Student: A threonine on one of the target's helices stands out at this site, touched by both helices of an 80-residue minibinder. The target is 2-C-methyl-D-erythritol 2,4-cyclodiphosphate synthase from Spirochaetota.

Target sequence: MYTGLGYDIHKLVRNRKFILGNIEIPYSKGFLAHSDGDVLIHALIDALLGAGGFGDIGSYFPDNDPAYKGIDSSLLLQKTMTMLTNEKYQLINIDATIICQKPKIGTYKDIIKEKLSQLTGLPKERISIKGKTKECMDSAGKGKAVEVFCAVLIKRGE

Starting binder: GWKEELKRKLYEEHYETSMRIFNAFMAIVDVLDKALKENEGGDPEKDKILREAIDLTDETSNKTVEIGFDALEEIIKKIQ

Backbone model:
């Protein structure tokens, strides 16, 4: 059994879509990023790469690579899942904490879990998504950014 | 059971309805944004009015969606 911890943060700006867990959330701001800015999927990728001993997301999907400009982050997740499968790793569970002052995300959690289950093959019951605020203490707490911490557990089959 | 199925349908419809509401407000924002772009380098009072109108529309959209979010949470509590 191997653990991985991932982290990502993206600034909220006008004229960008708010894409979280491959689901568009209705909000007037979205993520400033080279890709679609899906901070949940990015943190998940970071966790998976860490658990597999591959390094971090920036080493595999750098922000300055034109191949990833505007990319749907689910494609990056699919590549990461293929890397794990090729090394005989099996994903056991996902535990993500989303720090987001606004918009409220609670009613979207089930749709997000369903999408992540489809993308990873993991049963929905093995995916946990928790929403938090930071009491208005920093950029995420002031509604200027969204942060995600993601933990995964994987095992290696033979 | 019937409770989980009803909740799933309510979450799905709430999402679809929230997106429709949001998109209706964004259509208003699109009109204002085009007018703002057409005024580039022009009348500074018109520029200020247009920027304030966009801000108000965005804020109203976000608040309207949140009202629906809060209402759904109360409905879900009642079917637990």

Tutor: That is target Thr107. Every structure and binding change we discuss is computed by a model, and none is measured.

Student: The first trial changes binder glutamate 12, which has no steady target contact, to arginine. What does that do to affinity?

Tutor: It raises predicted affinity, and this becomes the working design. Arg12 rests against target Ile111 and forms a salt bridge with Glu114. Arginine probably suits the spot because its long stem can cover a hydrophobic neighbor while its positive tip meets the acid.

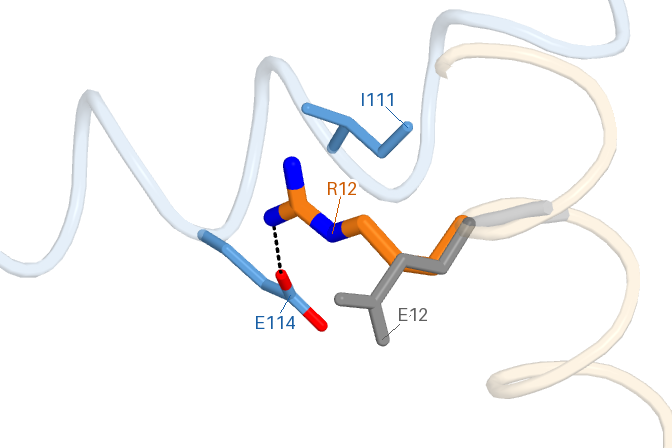
Glutamate 12 to arginine, with the old side chain gray, the new one orange, and target Ile111 and Glu114 blue. In every panel, a dashed line is a polar contact in that particular model; the text goes by what most predictions agree on, which may be fewer bonds.

Student: Binder Glu66 forms salt bridges with target Lys102 and Lys104. How would you classify glutamate 66 to tryptophan?

Tutor: As affinity-reducing in the model, so glutamate stays. The ring lies against both lysines, but that contact apparently cannot replace two charge pairs.

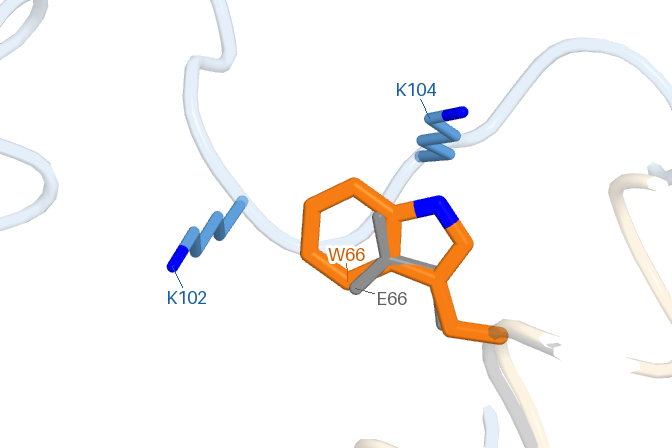
Glutamate 66 to tryptophan, beside target Lys102 and Lys104.

Student: Next come asparagine 62 to aspartate and phenylalanine 69 to asparagine. Asn62 touches target Tyr27 and hydrogen-bonds to Ser28, while Phe69 lies along target Lys104 through Tyr108. Does this variant lose affinity?

Tutor: No, it is predicted to gain, and both mutations are kept. Asp62 retains the bonds to target Ser28, and Asn69 hydrogen-bonds to target Thr107 and Tyr108. A small amide may suit those polar residues better than a ring does, though neither mutation can be credited alone.

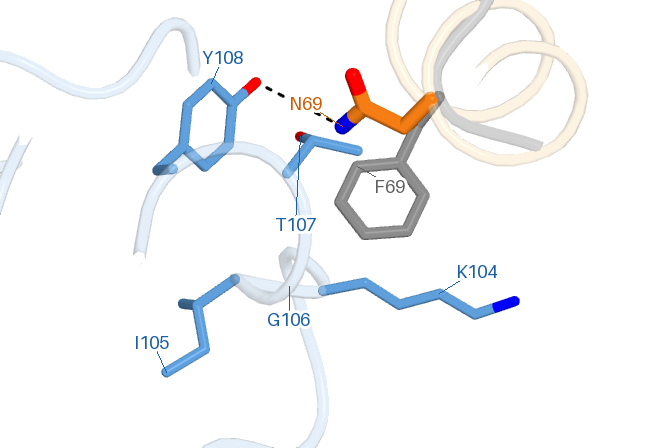
Phenylalanine 69 to asparagine, with target Lys104 through Tyr108.

Student: Binder Ser18 only grazes target Pro26. Does serine 18 to methionine leave the target more firmly bound?

Tutor: No, about as firmly in the prediction, so serine remains. Methionine also just brushes the proline, and its extra length seems to find nothing useful.

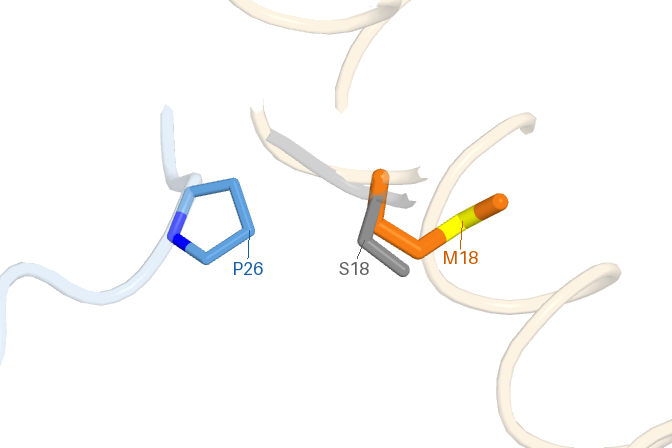
Serine 18 to methionine, near target Pro26.

Student: Binder Tyr11 touches target Thr107, and Met19 lies against target Glu24 and Pro26. Where does tyrosine 11 to phenylalanine, with methionine 19 to phenylalanine, rank?

Tutor: Below the working design in predicted binding, so both are dropped. Phe11 keeps its contact and Phe19 adds target Ile25, but binder Val65 loses target Pro26. The rigid ring at 19 may disturb the fit around that loop, or the hydroxyl at 11 may matter.

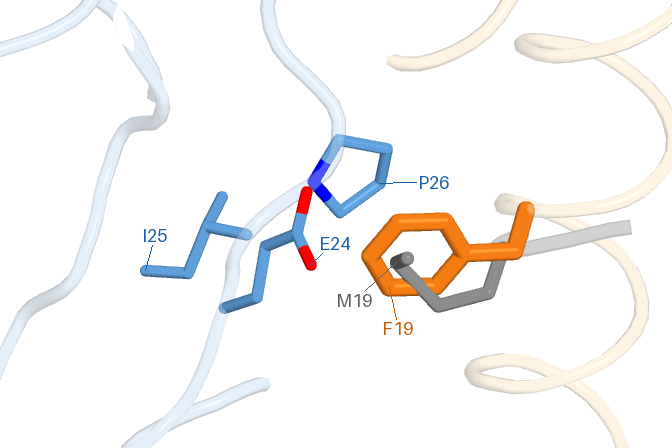
Methionine 19 to phenylalanine, with target Glu24, Ile25 and Pro26.

Student: Binder Leu72 sits against target Thr107. How does the design bind after changing leucine 72 to isoleucine?

Tutor: Much as before, by the model's estimate, and leucine stays. Isoleucine touches the same threonine, as seems reasonable for a hydrophobic side chain of equal size.

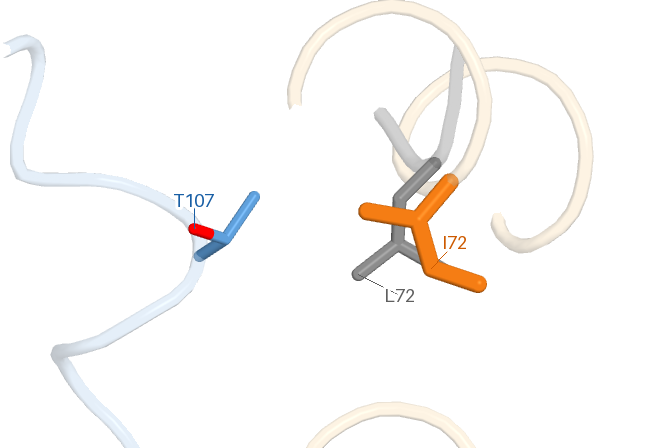
Leucine 72 to isoleucine, beside target Thr107.

Student: Binder Glu66 now pairs with target Lys102, and Leu72 still meets target Thr107. What do glutamate 66 to arginine and leucine 72 to lysine do to affinity?

Tutor: They lower predicted affinity sharply and are discarded. Lys72 hydrogen-bonds to the backbone of target Thr107, but Arg66 finds no steady partner, and binder Asp70 loses its bridge to target Lys104. Placing positive charge near two target lysines is a likely cost, although the mutation at 72 may contribute.

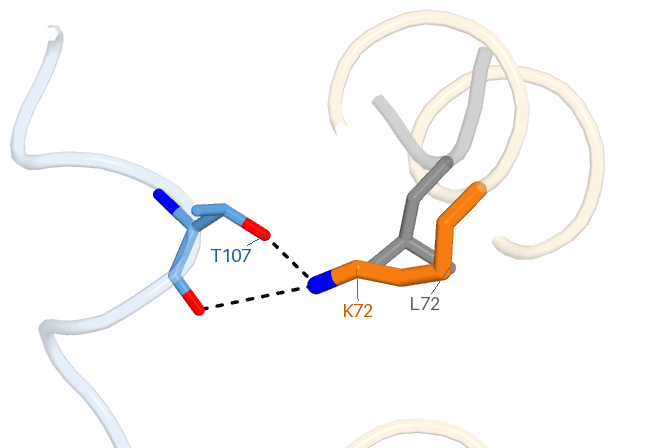
Leucine 72 to lysine, beside target Thr107.

Student: Binder Glu73 touches target Thr107 and hydrogen-bonds to its backbone. Is glutamate 73 to threonine enhancing, reducing or neutral?

Tutor: Neutral for computed affinity, so it is not adopted. Thr73 hardly reaches the target threonine, which suggests that the glutamate's bond adds little here.

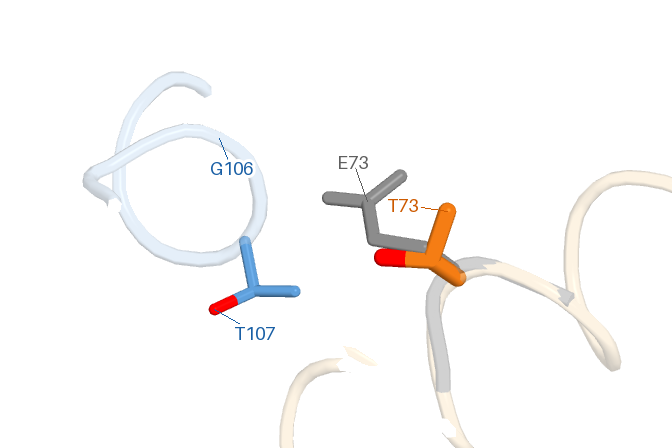
Glutamate 73 to threonine, near target Gly106 and Thr107.

Student: Binder Ile67 makes no lasting contact with the target. Does isoleucine 67 to lysine cost affinity?

Tutor: No, predicted affinity is preserved, and the working design is unchanged. Lysine finds no partner either, so the position probably lies outside the interface.

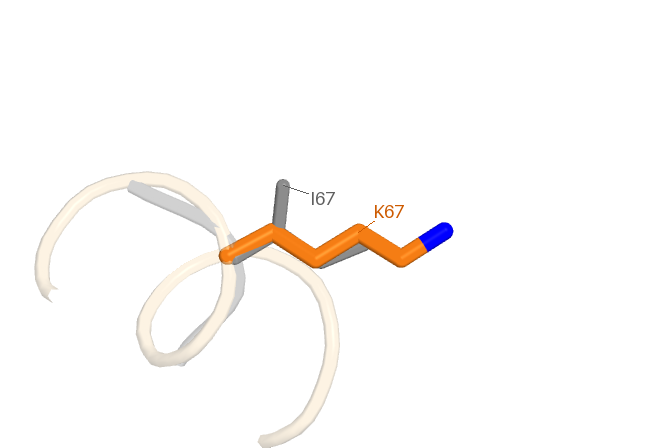
Isoleucine 67 to lysine, with no target residue close enough to draw.

Student: Binder Phe22 rests on target Pro26 and Tyr27, while Asp62 bonds to target Ser28. Do phenylalanine 22 to glutamate and aspartate 62 to leucine give a firmer hold?

Tutor: No, the modelled hold is far weaker, and neither is kept. Glu22 still touches both neighbors and bonds to the backbone of target Ser28. Leu62 meets target Tyr27, Lys102 and Pro103, but its side chain cannot hydrogen-bond. The pair probably mismatches both spots, putting charge against rings and hydrocarbon where a polar group was satisfied.

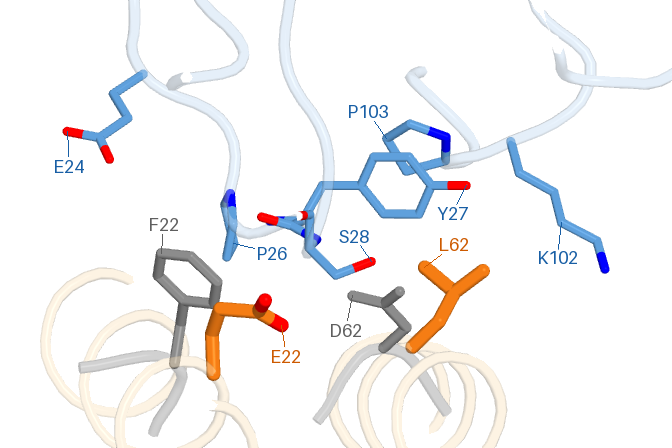
Phenylalanine 22 to glutamate and aspartate 62 to leucine, with target Pro26, Tyr27, Ser28, Lys102 and Pro103.

Student: With Phe22 on those same target rings and Glu73 at the backbone of target Thr107, how does phenylalanine 22 to leucine plus glutamate 73 to glutamine rank?

Tutor: Its predicted binding falls below that of the working design, which stands. Leu22 still touches both rings and Gln73 bonds to the threonine, but binder Arg12 and Tyr15 lose contacts with the target helix. Since position 73 tolerates threonine, losing the aromatic ring at 22 is the likelier cause.

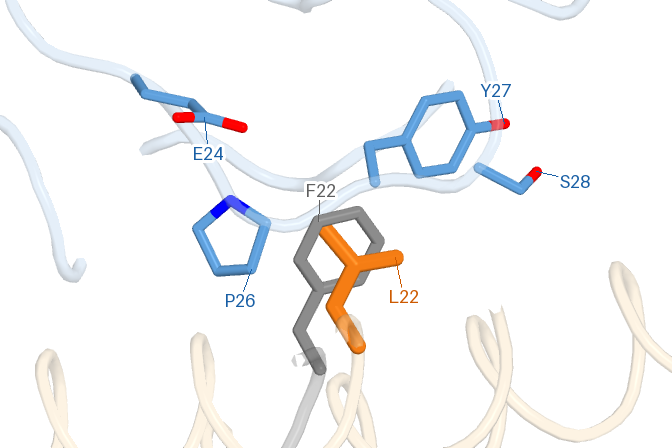
Phenylalanine 22 to leucine, with target Glu24, Pro26, Tyr27 and Ser28.

Student: Binder Tyr11 contacts target Thr107, and Val65 contacts target Pro26. Describe binding after tyrosine 11 to arginine and valine 65 to isoleucine.

Tutor: It is expected to be about the same, so neither carries forward. Arg11 skims target Gly106, Thr107, Asp110 and Ile111, while Ile65 keeps the proline contact. Both may be tolerated, or their effects may cancel.

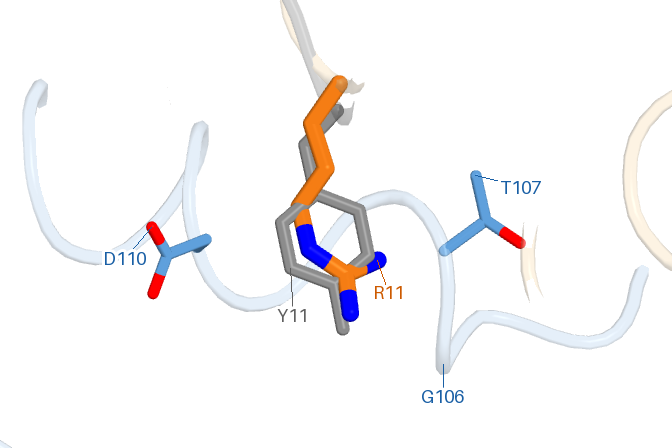
Tyrosine 11 to arginine, near target Gly106, Thr107 and Asp110.

Student: Binder Arg8 sits near a like charge, target Lys124, and Leu72 touches target Thr107. What happens to affinity with arginine 8 to aspartate and leucine 72 to tyrosine?

Tutor: It rises in the prediction, and both join the working design. Tyr72 lies against the threonine, while Asp8 is itself near a like charge, target Glu114. Elsewhere, binder Tyr11 shifts to target Ile111, binder Asp33 gains a bridge to target Arg14, and binder Arg12 loses its bridge. These mixed changes do not clearly explain the gain.

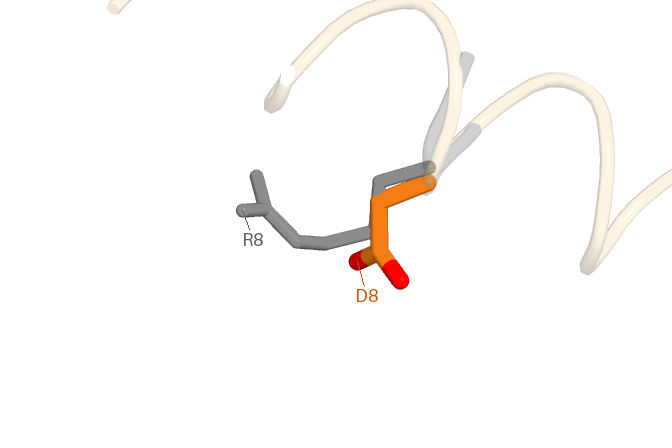
Arginine 8 to aspartate, with the old binder laid onto the new pose and no target residue close enough to draw.

Student: Binder Asp33 now pairs with target Arg14, and Glu66 with target Lys102 and Lys104. How would you classify aspartate 33 to tyrosine with glutamate 66 to aspartate?

Tutor: As strongly affinity-reducing in the model, so both are rejected. Tyr33 only brushes target Arg14 and Asn15, and Asp66 reaches only target Lys102. Removing one acid and shortening another probably costs more than is recovered by the new bridges from binder Asp55 and Asp70.

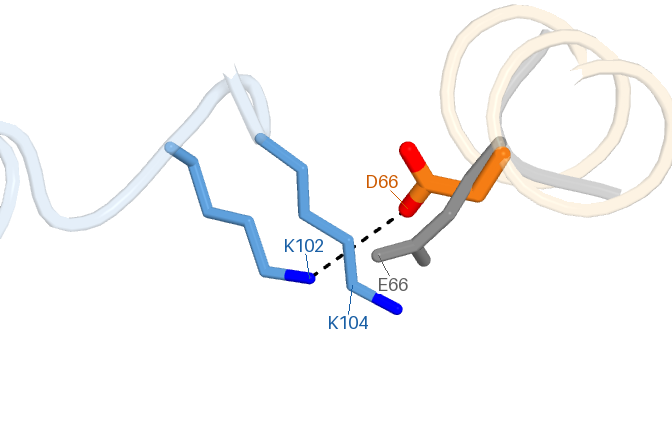
Glutamate 66 to aspartate, beside target Lys102 and Lys104.

Student: Binder Asn69 touches target Thr107 and hydrogen-bonds to Tyr108. Does asparagine 69 to serine lose affinity?

Tutor: Yes, a loss is predicted, so asparagine stays. Serine makes only glancing contact with both residues and seems too short to keep the hydrogen bond.

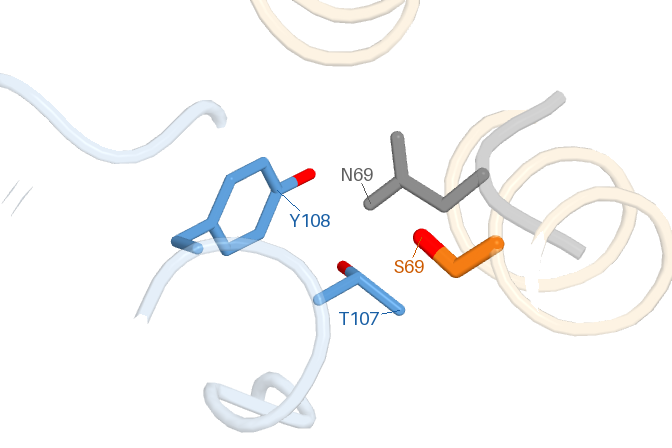
Asparagine 69 to serine, with target Thr107 and Tyr108.

Student: Binder Phe22 covers target Pro26 and Tyr27, and Ile54 grazes target Arg14. Is the target held more firmly after phenylalanine 22 to tyrosine and isoleucine 54 to glycine?

Tutor: No, less firmly by the computation, and the pair is set aside. Tyr22 keeps the ring contacts and adds a bond to the backbone of target Tyr27, while Gly54 has no steady contact. Glycine may destabilize the binder's helix, or the new bond may not repay stripping water from the hydroxyl.

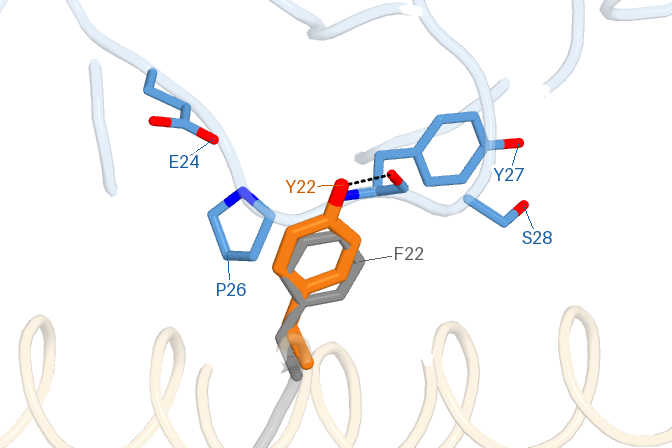
Phenylalanine 22 to tyrosine, with target Glu24, Pro26, Tyr27 and Ser28.

Student: Another trial pairs phenylalanine 22 to tyrosine, at the same rings, with tyrosine 11 to valine, where Tyr11 touches target Ile111. How does it rank?

Tutor: Below the working design in modelled binding, so it is dropped. Val11 keeps the isoleucine contact, and Tyr22 makes the same backbone bond. Two losses sharing Tyr22 cast suspicion on its hydroxyl, though neither trial isolates it.

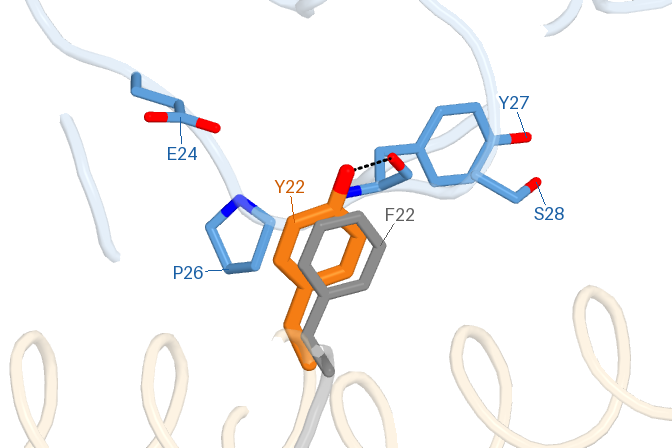
Phenylalanine 22 to tyrosine in the Val11 variant, with target Glu24, Pro26, Tyr27 and Ser28.

Student: Binder Glu66 bridges target Lys102 and Lys104, and Asn69 bonds to target Tyr108. How does binding compare after glutamate 66 to aspartate and asparagine 69 to aspartate?

Tutor: It is predicted to be much weaker, and neither is retained. Asp69 preserves the hydrogen bond, but Asp66 again misses target Lys104. Both variants with the shorter acid fare very poorly, suggesting that reach matters, though the new charge at 69 could also hurt.

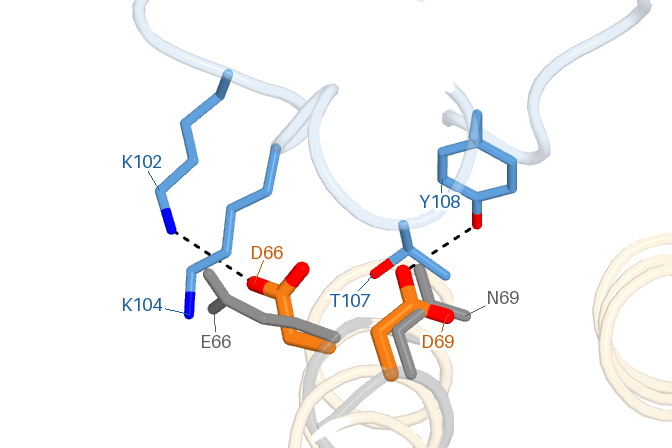
Asparagine 69 to aspartate and glutamate 66 to aspartate, with target Lys102, Lys104, Thr107 and Tyr108.

Student: Binder Tyr11 leans on target Ile111, while Asp58 pairs with target Arg14 and touches Ser28. What do tyrosine 11 to alanine and aspartate 58 to serine do to affinity?

Tutor: They lower it in the model and are left out. Ala11 scarcely reaches target Ile111, and Ser58 loses the salt bridge and only skims target Ser28. Either the lost packing or the lost charge pair could be responsible.

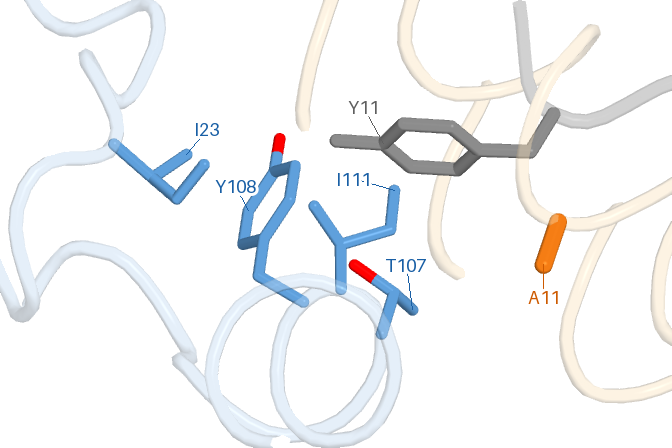
Tyrosine 11 to alanine, with target Ile23, Thr107, Tyr108 and Ile111.

Student: Which design comes out best overall?

Tutor: The one carrying arginine 8 to aspartate, glutamate 12 to arginine, asparagine 62 to aspartate, phenylalanine 69 to asparagine and leucine 72 to tyrosine. It is predicted to bind far better than the start, with a confidently modelled interface.

Final binder: GWKEELKDKLYREHYETSMRIFNAFMAIVDVLDKALKENEGGDPEKDKILREAIDLTDETSDKTVEIGNDAYEEIIKKIQ

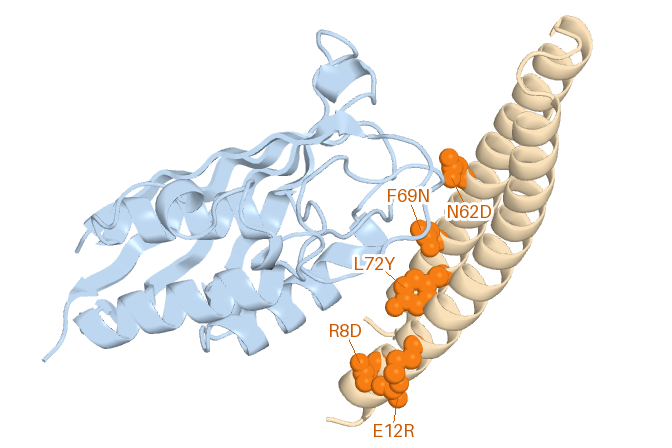
The final complex, with the target pale blue, the binder pale orange, and side chains that differ from the start as orange spheres.

Student: So what does this target want from a binder?

Tutor: The predictions favor acids facing its positive loop residues: binder Glu66 for target Lys102 and Lys104, and binder Asp33 and Asp58 for target Arg14. Around target Pro26 and Tyr27, they favor hydrophobic cover from binder Met19, Phe22 and Val65, with binder Asp62 hydrogen-bonding to target Ser28 alongside.

On the target helix, they favor binder Asn69 reaching Tyr108, with binder Tyr72 against Thr107 and binder Tyr11 against Ile111. Arginine at binder position 12 helps when introduced, although its salt bridge is absent from the final model.

They argue against a shorter, aromatic or positive residue at binder position 66, against serine at 69, and against exchanging Phe22 for glutamate, leucine or tyrosine. Much of that evidence comes from paired mutations, so the clearest warnings are the single ones: tryptophan at 66 and serine at 69.